Scientist: How does a small protein hold on to a mostly helical surface where greasy and aromatic side chains lie among polar and charged ones? It has to cover the former without stranding the latter away from water. Our target is a site-specific integrase from Escherichia coli, possibly just one domain, and the binder is an 87-residue minibinder.

Target: MCAPNTIDTYARGVNDWLAFCHSVALTAAVAGRDTVALYVRSLHTGRQLAAATIRHRLTVVRLYNDWLCEEGIRERNPVRRGVWKTEGKEKLV

Starting binder: SSRIERSYRERVSVLDYMADRVEDEGDRETFKRRIRELRAQVERIDYEDESARREFEQSAAAVMRDIAEKLGGFVADPRAIEYLASQ

Predicted structure:
């Protein structure tokens, strides 16, 4: 069983993603790779969150979409495997 | 056979999965009927016809919007949070 702070952090991350999807007239069940990219850009350029925070939010979005797949709500996870790239930082998956 | 046709088939599949989550049986059946109509269109579209493509895209977007409204709420399912915490 996870610590309360971890659960709260996951809930906030998923709720933030759901709110973003709604702001662009989509649900998380159908939001594609382009929507994920727009979300990340909103975190980086719009809200100026630190890279580590953005990576955490992407992990949350990826895991949530894994759950949607497990529940049969969607067929495919739209989040690319790999590390989100920041300025001059590229990683292979 | 085209990338567009494949994309449209995937959209219809996602809509069908979303409709399954609608609690009200009447609404669910209405959405299923509309989705079946979209699926039939995917098989009959002239993919060289830009107007036909736009018409399908508009119809699919309308169904998606309507289902999303019925699924409403931005509160994460507690089962999803439990799943995330277990990973």
């Amino acid at each position: 069983m996870c610590a309360p702070n971890t659960i709260d952090t996951y809930a906030r991350g998923v709720n933030d993603w759901l709110a973003f999807c709604h702001s662009v007239a989509l649900t998380a069940a159908v939001a594609g790779r382009d929507t994920v990219a727009l979300y990340v850009r909103s975190l980086h350029t719009g809200r100026q969150l630190a890279a580590a925070t953005i990576r955490h939010r992407l992990t949350v979005v990826r895991l949530y979409n894994d759950w949607l797949c497990e529940e049969g709500i969607r067929e495919r996870n739209p989040v690319r495997r790999g590390v989100w790239k920041t300025e001059g930082k590229e990683k292979l998956v | 056979s085209s990338r567009i046709e494949r994309s449209y088939r995937e959209r219809v599949s996602v809509l069908d999965y979303m409709a399954d989550r609608v609690e009200d049986e009447g609404d669910r059946e209405t959405f299923k009927r509309r989705i079946r109509e979209l699926r039939a269109q995917v098989e009959r579209i002239d993919y060289e016809d830009e107007s036909a493509r736009r018409e399908f895209e508009q119809s699919a977007a309308a169904v998606m919007r309507d289902i999303a409204e019925k699924l409403g709420g931005f509160v994460a399912d507690p089962r999803a949070i439990e799943y995330l915490a277990s990973q």

Colleague: Every structure and change in binding we discuss is a computational prediction, not an observation. Each trial alters the best design so far, the parent, and is compared with it. Residues belong to the binder unless I assign them to the target.

Scientist: What does I81L/Y83A do in helix 4?

Colleague: It ranks lower than the starting design. One substitution rearranges a hydrophobic side chain and the other removes an aromatic ring. Neither design can be placed reliably on the target, so contacts offer no explanation.

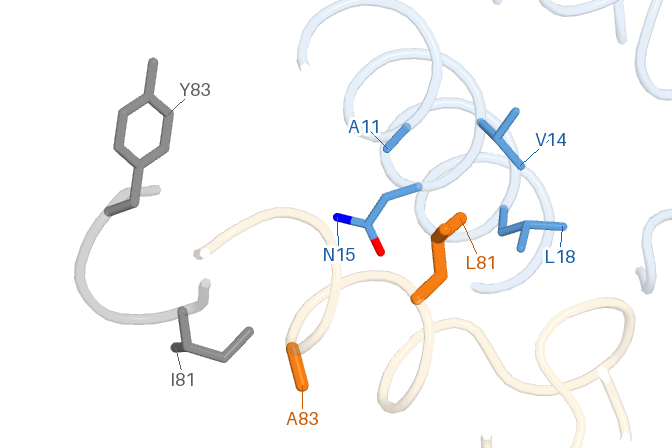
I81L/Y83A near target A11, V14, N15 and L18, with the old binder laid onto the new pose, old side chains gray, new ones orange and target residues blue. Throughout, dashed lines are the polar contacts of just the one model drawn; the text follows the consensus of the predictions, so the two can differ.

Scientist: And R21L/A80Y?

Colleague: That pair is predicted to bind worse. Helix 1 loses a positive charge and helix 4 gains a bulky ring, while the binder's placement stays uncertain.

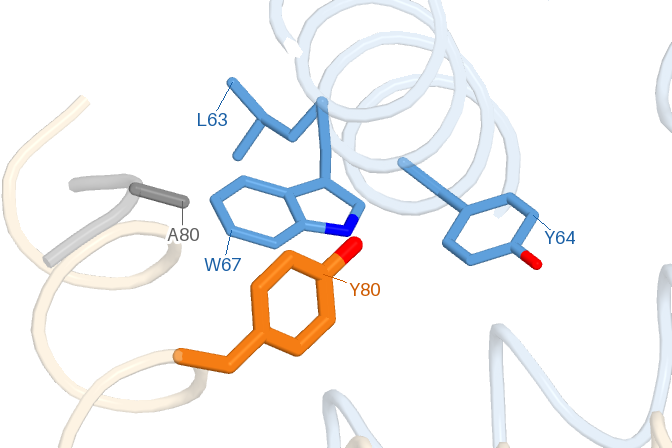
A80Y near target L63, Y64 and W67, with the old binder laid onto the new pose.

Scientist: What about reversing a charge with E10R?

Colleague: It is predicted to be harmless, but brings no gain, so the parent stays. Neither charge at this helix 1 position yields a dependable pose.

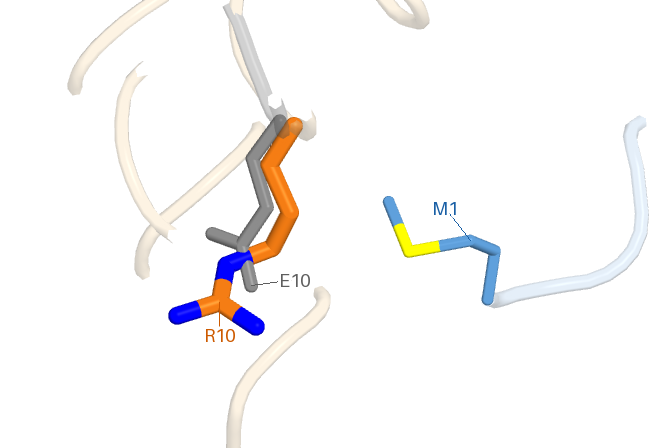
E10R near target M1, with the old binder superposed on the new pose.

Scientist: How does A80M fare?

Colleague: It ranks lower. Methionine is much longer than alanine, so this spot in helix 4 may prefer a small residue. That fits the earlier tyrosine too, though there are no trustworthy contacts to check.

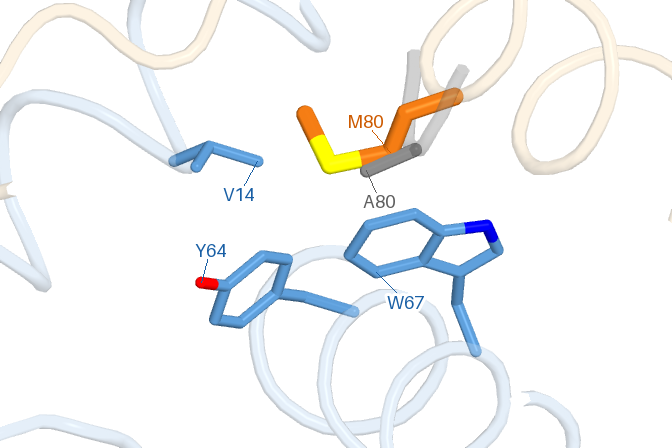
A80M with target V14, Y64 and W67.

Scientist: What happens with F74T/Y83R?

Colleague: The pair is predicted to be harmful. Aromatic residues in a loop and in helix 4 give way to a small polar one and a charged one, and the binder still finds no settled position.

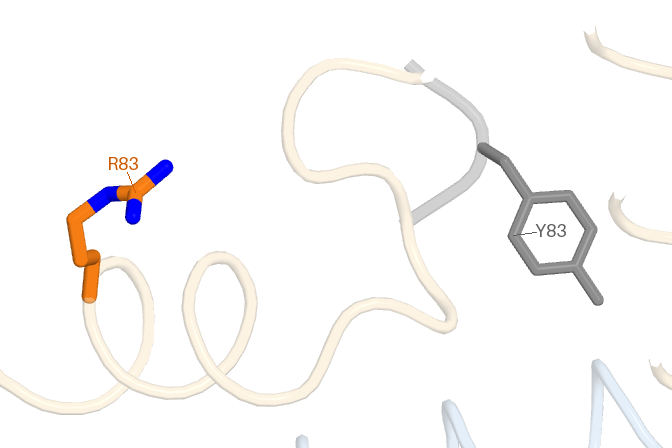
Y83R, with the old binder laid onto the new pose and no target residue near enough to draw.

Scientist: And E10D?

Colleague: It ranks about level with the parent and is not kept. Aspartate retains the negative charge on a shorter side chain, and the pose remains unresolved.

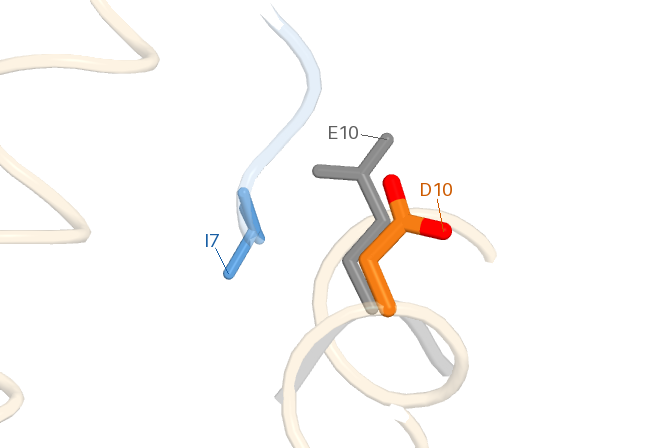
E10D near target I7, with the old binder superposed on the new pose.

Scientist: What does Y17M/Y83V give?

Colleague: A design predicted to bind worse. Helices 1 and 4 each lose a ring and a hydroxyl, but without a reliable pose I cannot tie either loss to the interface.

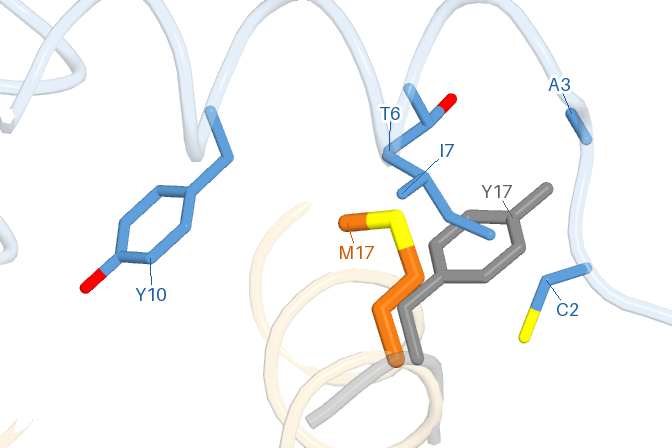
Y17M near target C2, A3, T6, I7 and Y10, with the old binder laid onto the new pose.

Scientist: How about R79E/Y83F?

Colleague: This ranks lower, again with no clear placement. Helix 4 has a charge reversed and a hydroxyl removed. Every replacement of Y83 so far comes with a second substitution, so none isolates the tyrosine.

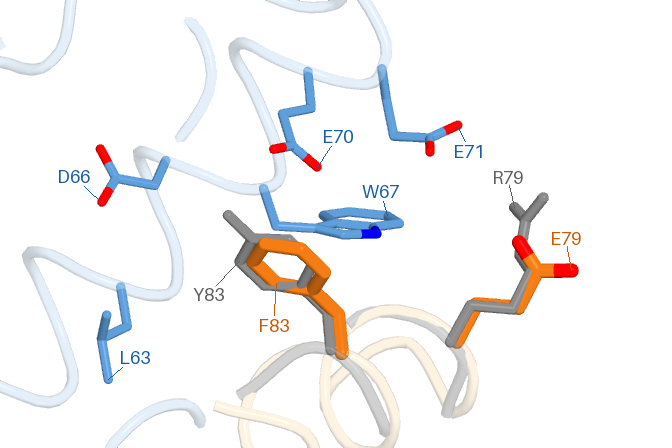
R79E/Y83F with target L63, D66, W67, E70 and E71.

Scientist: What comes of M18A/F74R?

Colleague: It ranks far higher and becomes the parent. The binder now has a well-defined pose, in which R74 in the loop lies against target H22, while A18 in helix 1 makes no consistent target contact. Arginine may suit a partly exposed position better than phenylalanine, or the smaller alanine may let the helices settle differently. The trial cannot separate these.

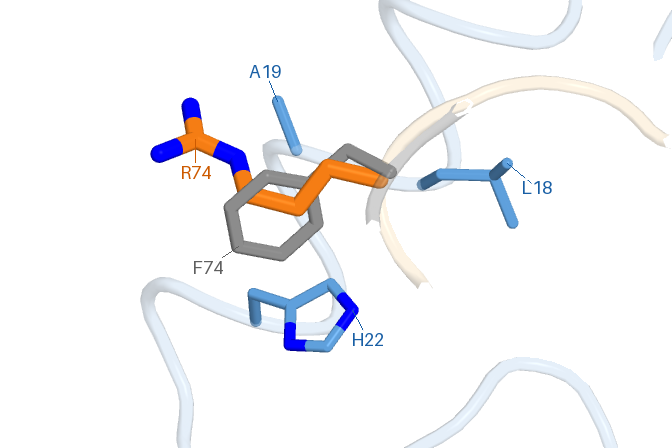
F74R with target L18, A19 and H22.

Scientist: From that parent, what does Y17E/I81E do?

Colleague: It is predicted to bind far worse. In the parent, Y17 rests on target I7 and A11, and I81 covers those residues plus target Y10. With the glutamates, the defined pose disappears. Burying carboxylates against such a nonpolar patch would probably cost them their water with little in return.

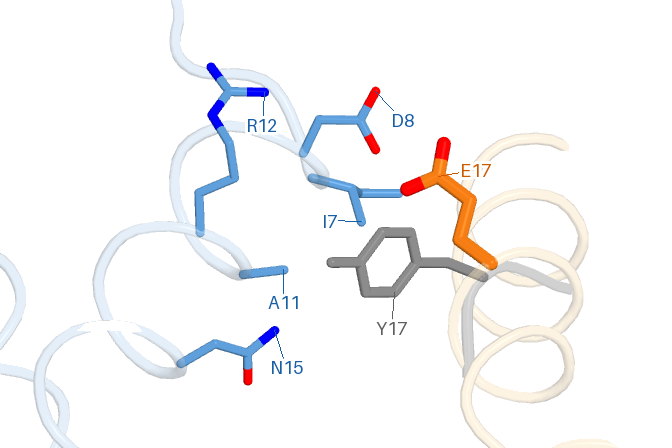
Y17E near target I7, D8, A11, R12 and N15, with the variant laid onto the parent's pose.

Scientist: And S13A/I81G?

Colleague: That ranks far lower. S13 in helix 1 only grazes target I7, whereas I81 sits against target I7, Y10 and A11, and the variant has no dependable pose. Glycine removes that packing and tends to loosen helices, so I suspect I81G, although it is not tested alone.

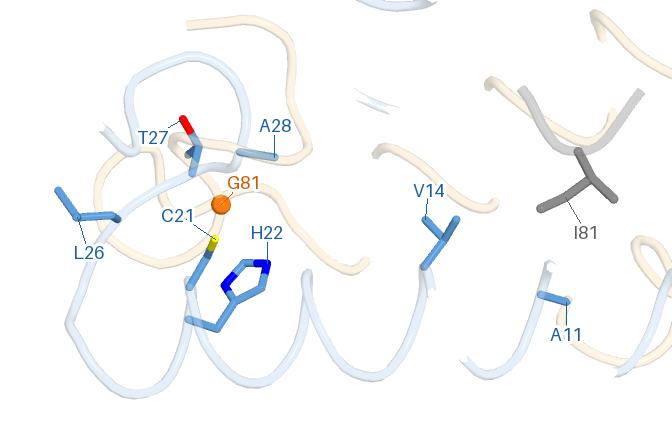
I81G with target A11, V14, C21, H22, L26, T27 and A28, the variant laid onto the parent's pose.

Scientist: What about V14L/R79D?

Colleague: It is predicted to be very harmful. The parent's V14 meets target I7 and its R79 lies on target W67, but the variant cannot be placed with confidence. Leucine might crowd the first contact, and short aspartate cannot stretch along a tryptophan ring as arginine can. Either could matter.

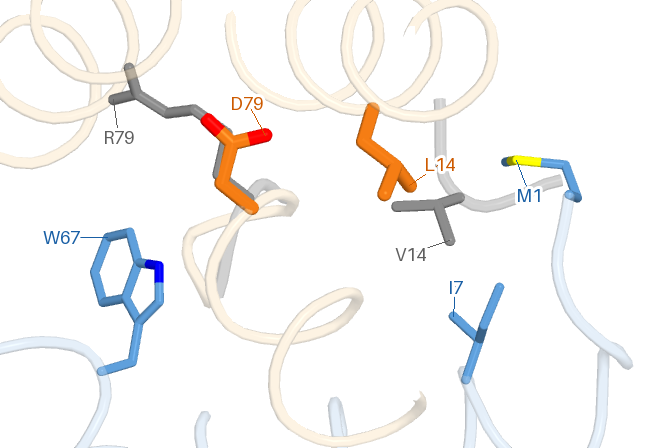
V14L/R79D with target M1, I7 and W67.

Scientist: How does V75L/A76Y do in the loop?

Colleague: It ranks much lower. V75 merely brushes target N15 and L18, but A76 nestles against target V14 and hydrogen-bonds through its backbone to target N15. The pose becomes uncertain afterward, plausibly because a backbone that close leaves no room for tyrosine, though leucine may contribute.

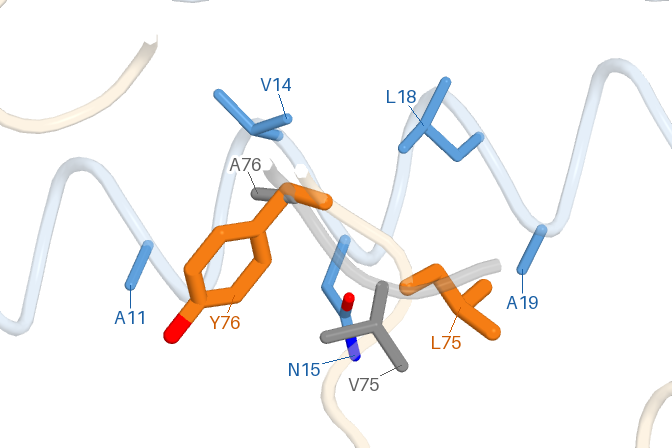
V75L/A76Y with target A11, V14, N15, L18 and A19.

Scientist: And V14T/R74H?

Colleague: This design is predicted to bind much worse, and it loses the defined pose. Threonine puts a hydroxyl where valine meets target I7, and histidine has less reach and usually less charge than the arginine lying on target H22. Their separate effects are unknown.

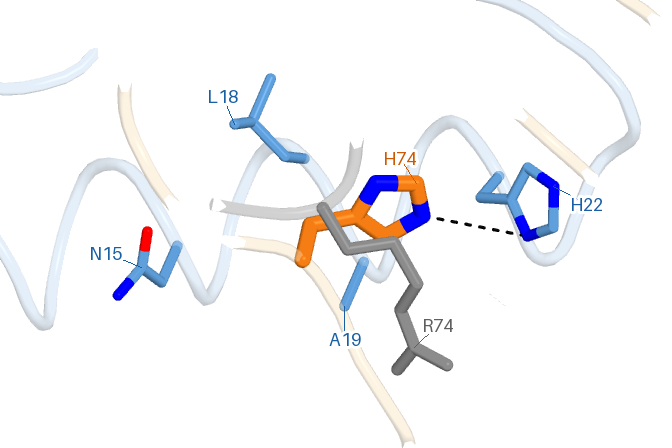
R74H with target N15, L18, A19 and H22.

Scientist: What does L84V do?

Colleague: On its own, it is predicted to be very harmful. L84 reaches from helix 4 into a hydrophobic cluster of target Y10, V60, L63 and Y64. Valine keeps all but target V60, while the binder's V14 and Y17 both lose touch with target I7. Being shorter and branched near the backbone, valine probably fills the space less well and suits the helix less.

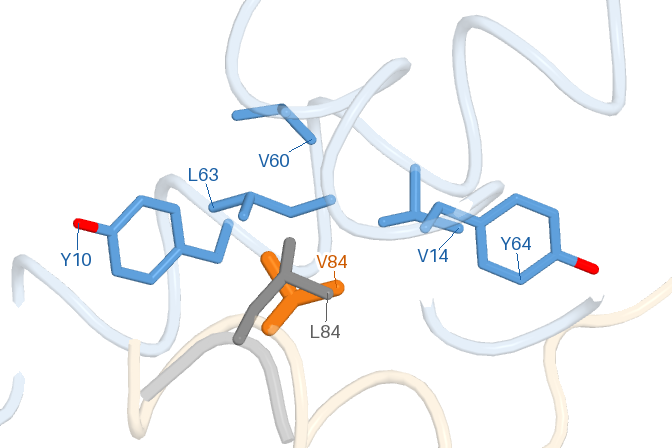
L84V with target Y10, V14, V60, L63 and Y64.

Scientist: And Q87N, at the binder's C-terminus?

Colleague: It ranks lower. Glutamine touches target L63, while asparagine holds no consistent contact. The amide is the same, so the missing methylene, and the reach it provides, is the likely cause.

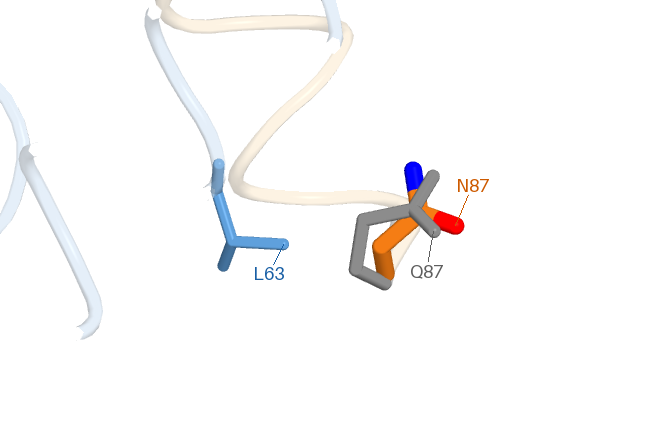
Q87N with target L63.

Scientist: What happens with R74Q?

Colleague: It is predicted to bind far better and becomes the parent. Where arginine lies on target H22, glutamine settles against target L18 and T27 and hydrogen-bonds to the backbone of target A28. Helix 1 adjusts too: E10 meets target I7, Y17 meets target R12, and R21 hydrogen-bonds to target N15, while V14 and Y17 let go of target I7. This gain belongs to one substitution, and I infer that a medium-length polar side chain anchors the loop in a better position.

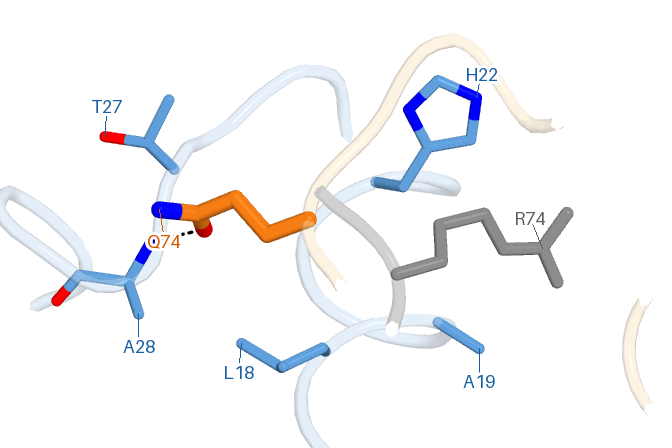
R74Q with target L18, A19, H22, T27 and A28.

Scientist: How about R21A/D77S?

Colleague: The pair ranks far lower. In the parent, R21 hydrogen-bonds to target N15 and lies along target N15 and A19, while D77 in the loop touches target W67. The variant has no reliable pose. Alanine offers neither arginine's reach nor its hydrogen-bonding group, which may explain this, but D77S could share responsibility.

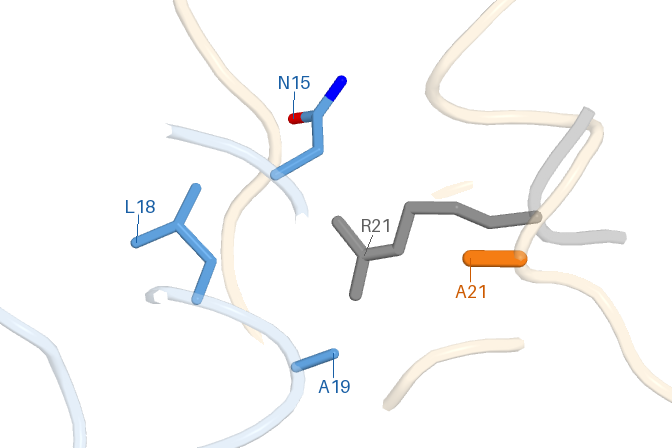
R21A with target N15, L18 and A19.

Scientist: And Q74E/R79V?

Colleague: It is predicted to be helpful and is carried forward. Glutamate, nearly glutamine's shape, keeps the contacts with target L18 and T27 and a hydrogen bond to the backbone of target A28. V79 gives up arginine's contact with target W67 and makes no steady replacement. D77 also leaves target W67 and Y83 leaves target D66, while L84 trades target V60 for target W67. Helix 4 may sit more favorably, but the contacts do not clearly explain the gain or assign it to either substitution.

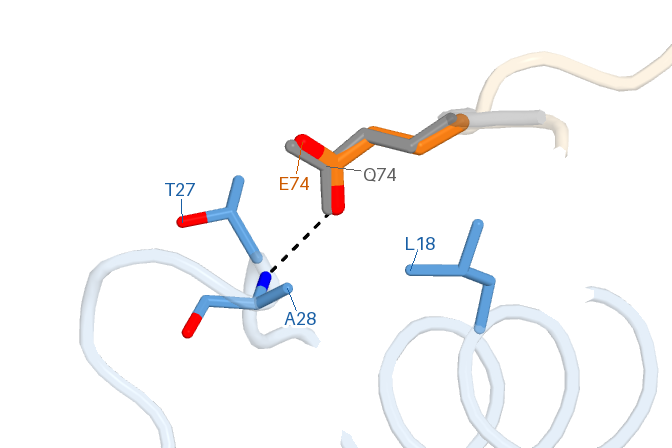
Q74E with target L18, T27 and A28.

Scientist: Which design is best overall?

Colleague: That one, which carries M18A/F74E/R79V relative to the start. It ranks far higher than the starting binder, and its interface is predicted with confidence.

Final binder: SSRIERSYRERVSVLDYAADRVEDEGDRETFKRRIRELRAQVERIDYEDESARREFEQSAAAVMRDIAEKLGGEVADPVAIEYLASQ

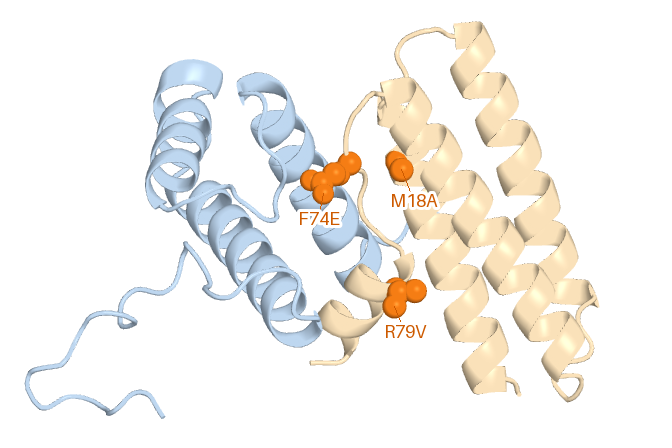
The whole final complex, with the target pale blue, the binder pale orange and side chains that differ from the start as orange spheres.

Scientist: So what does this target want from a binder?

Colleague: The predictions favor a hydrophobic face on helix 4. I81 covers target I7, Y10, A11 and V14, and L84 fits among target Y10, L63, Y64 and W67. Small A80 and A85 flank them, and Y83 rests on target W67.

In the loop, they favor glutamine or glutamate at position 74, long enough to lie against target L18 and T27 and polar enough to bond to the backbone of target A28. Small residues nearby bring the binder's backbone close, with G72 hydrogen-bonding to target H22 and A76 to target N15. On helix 1, nonpolar V14 meets target A11, and long hydrogen-bonding side chains serve the polar edge: Y17 for target D8 and R12, and R21 for target N15.

The clearest things to avoid are shortening L84 or Q87 and, judging from the starting design, enlarging A80. With less certainty, since the substitutions come in pairs, the predictions also disfavor charge or glycine at position 81, a bulky ring at 76, and stripping Y17 or R21 of its reach.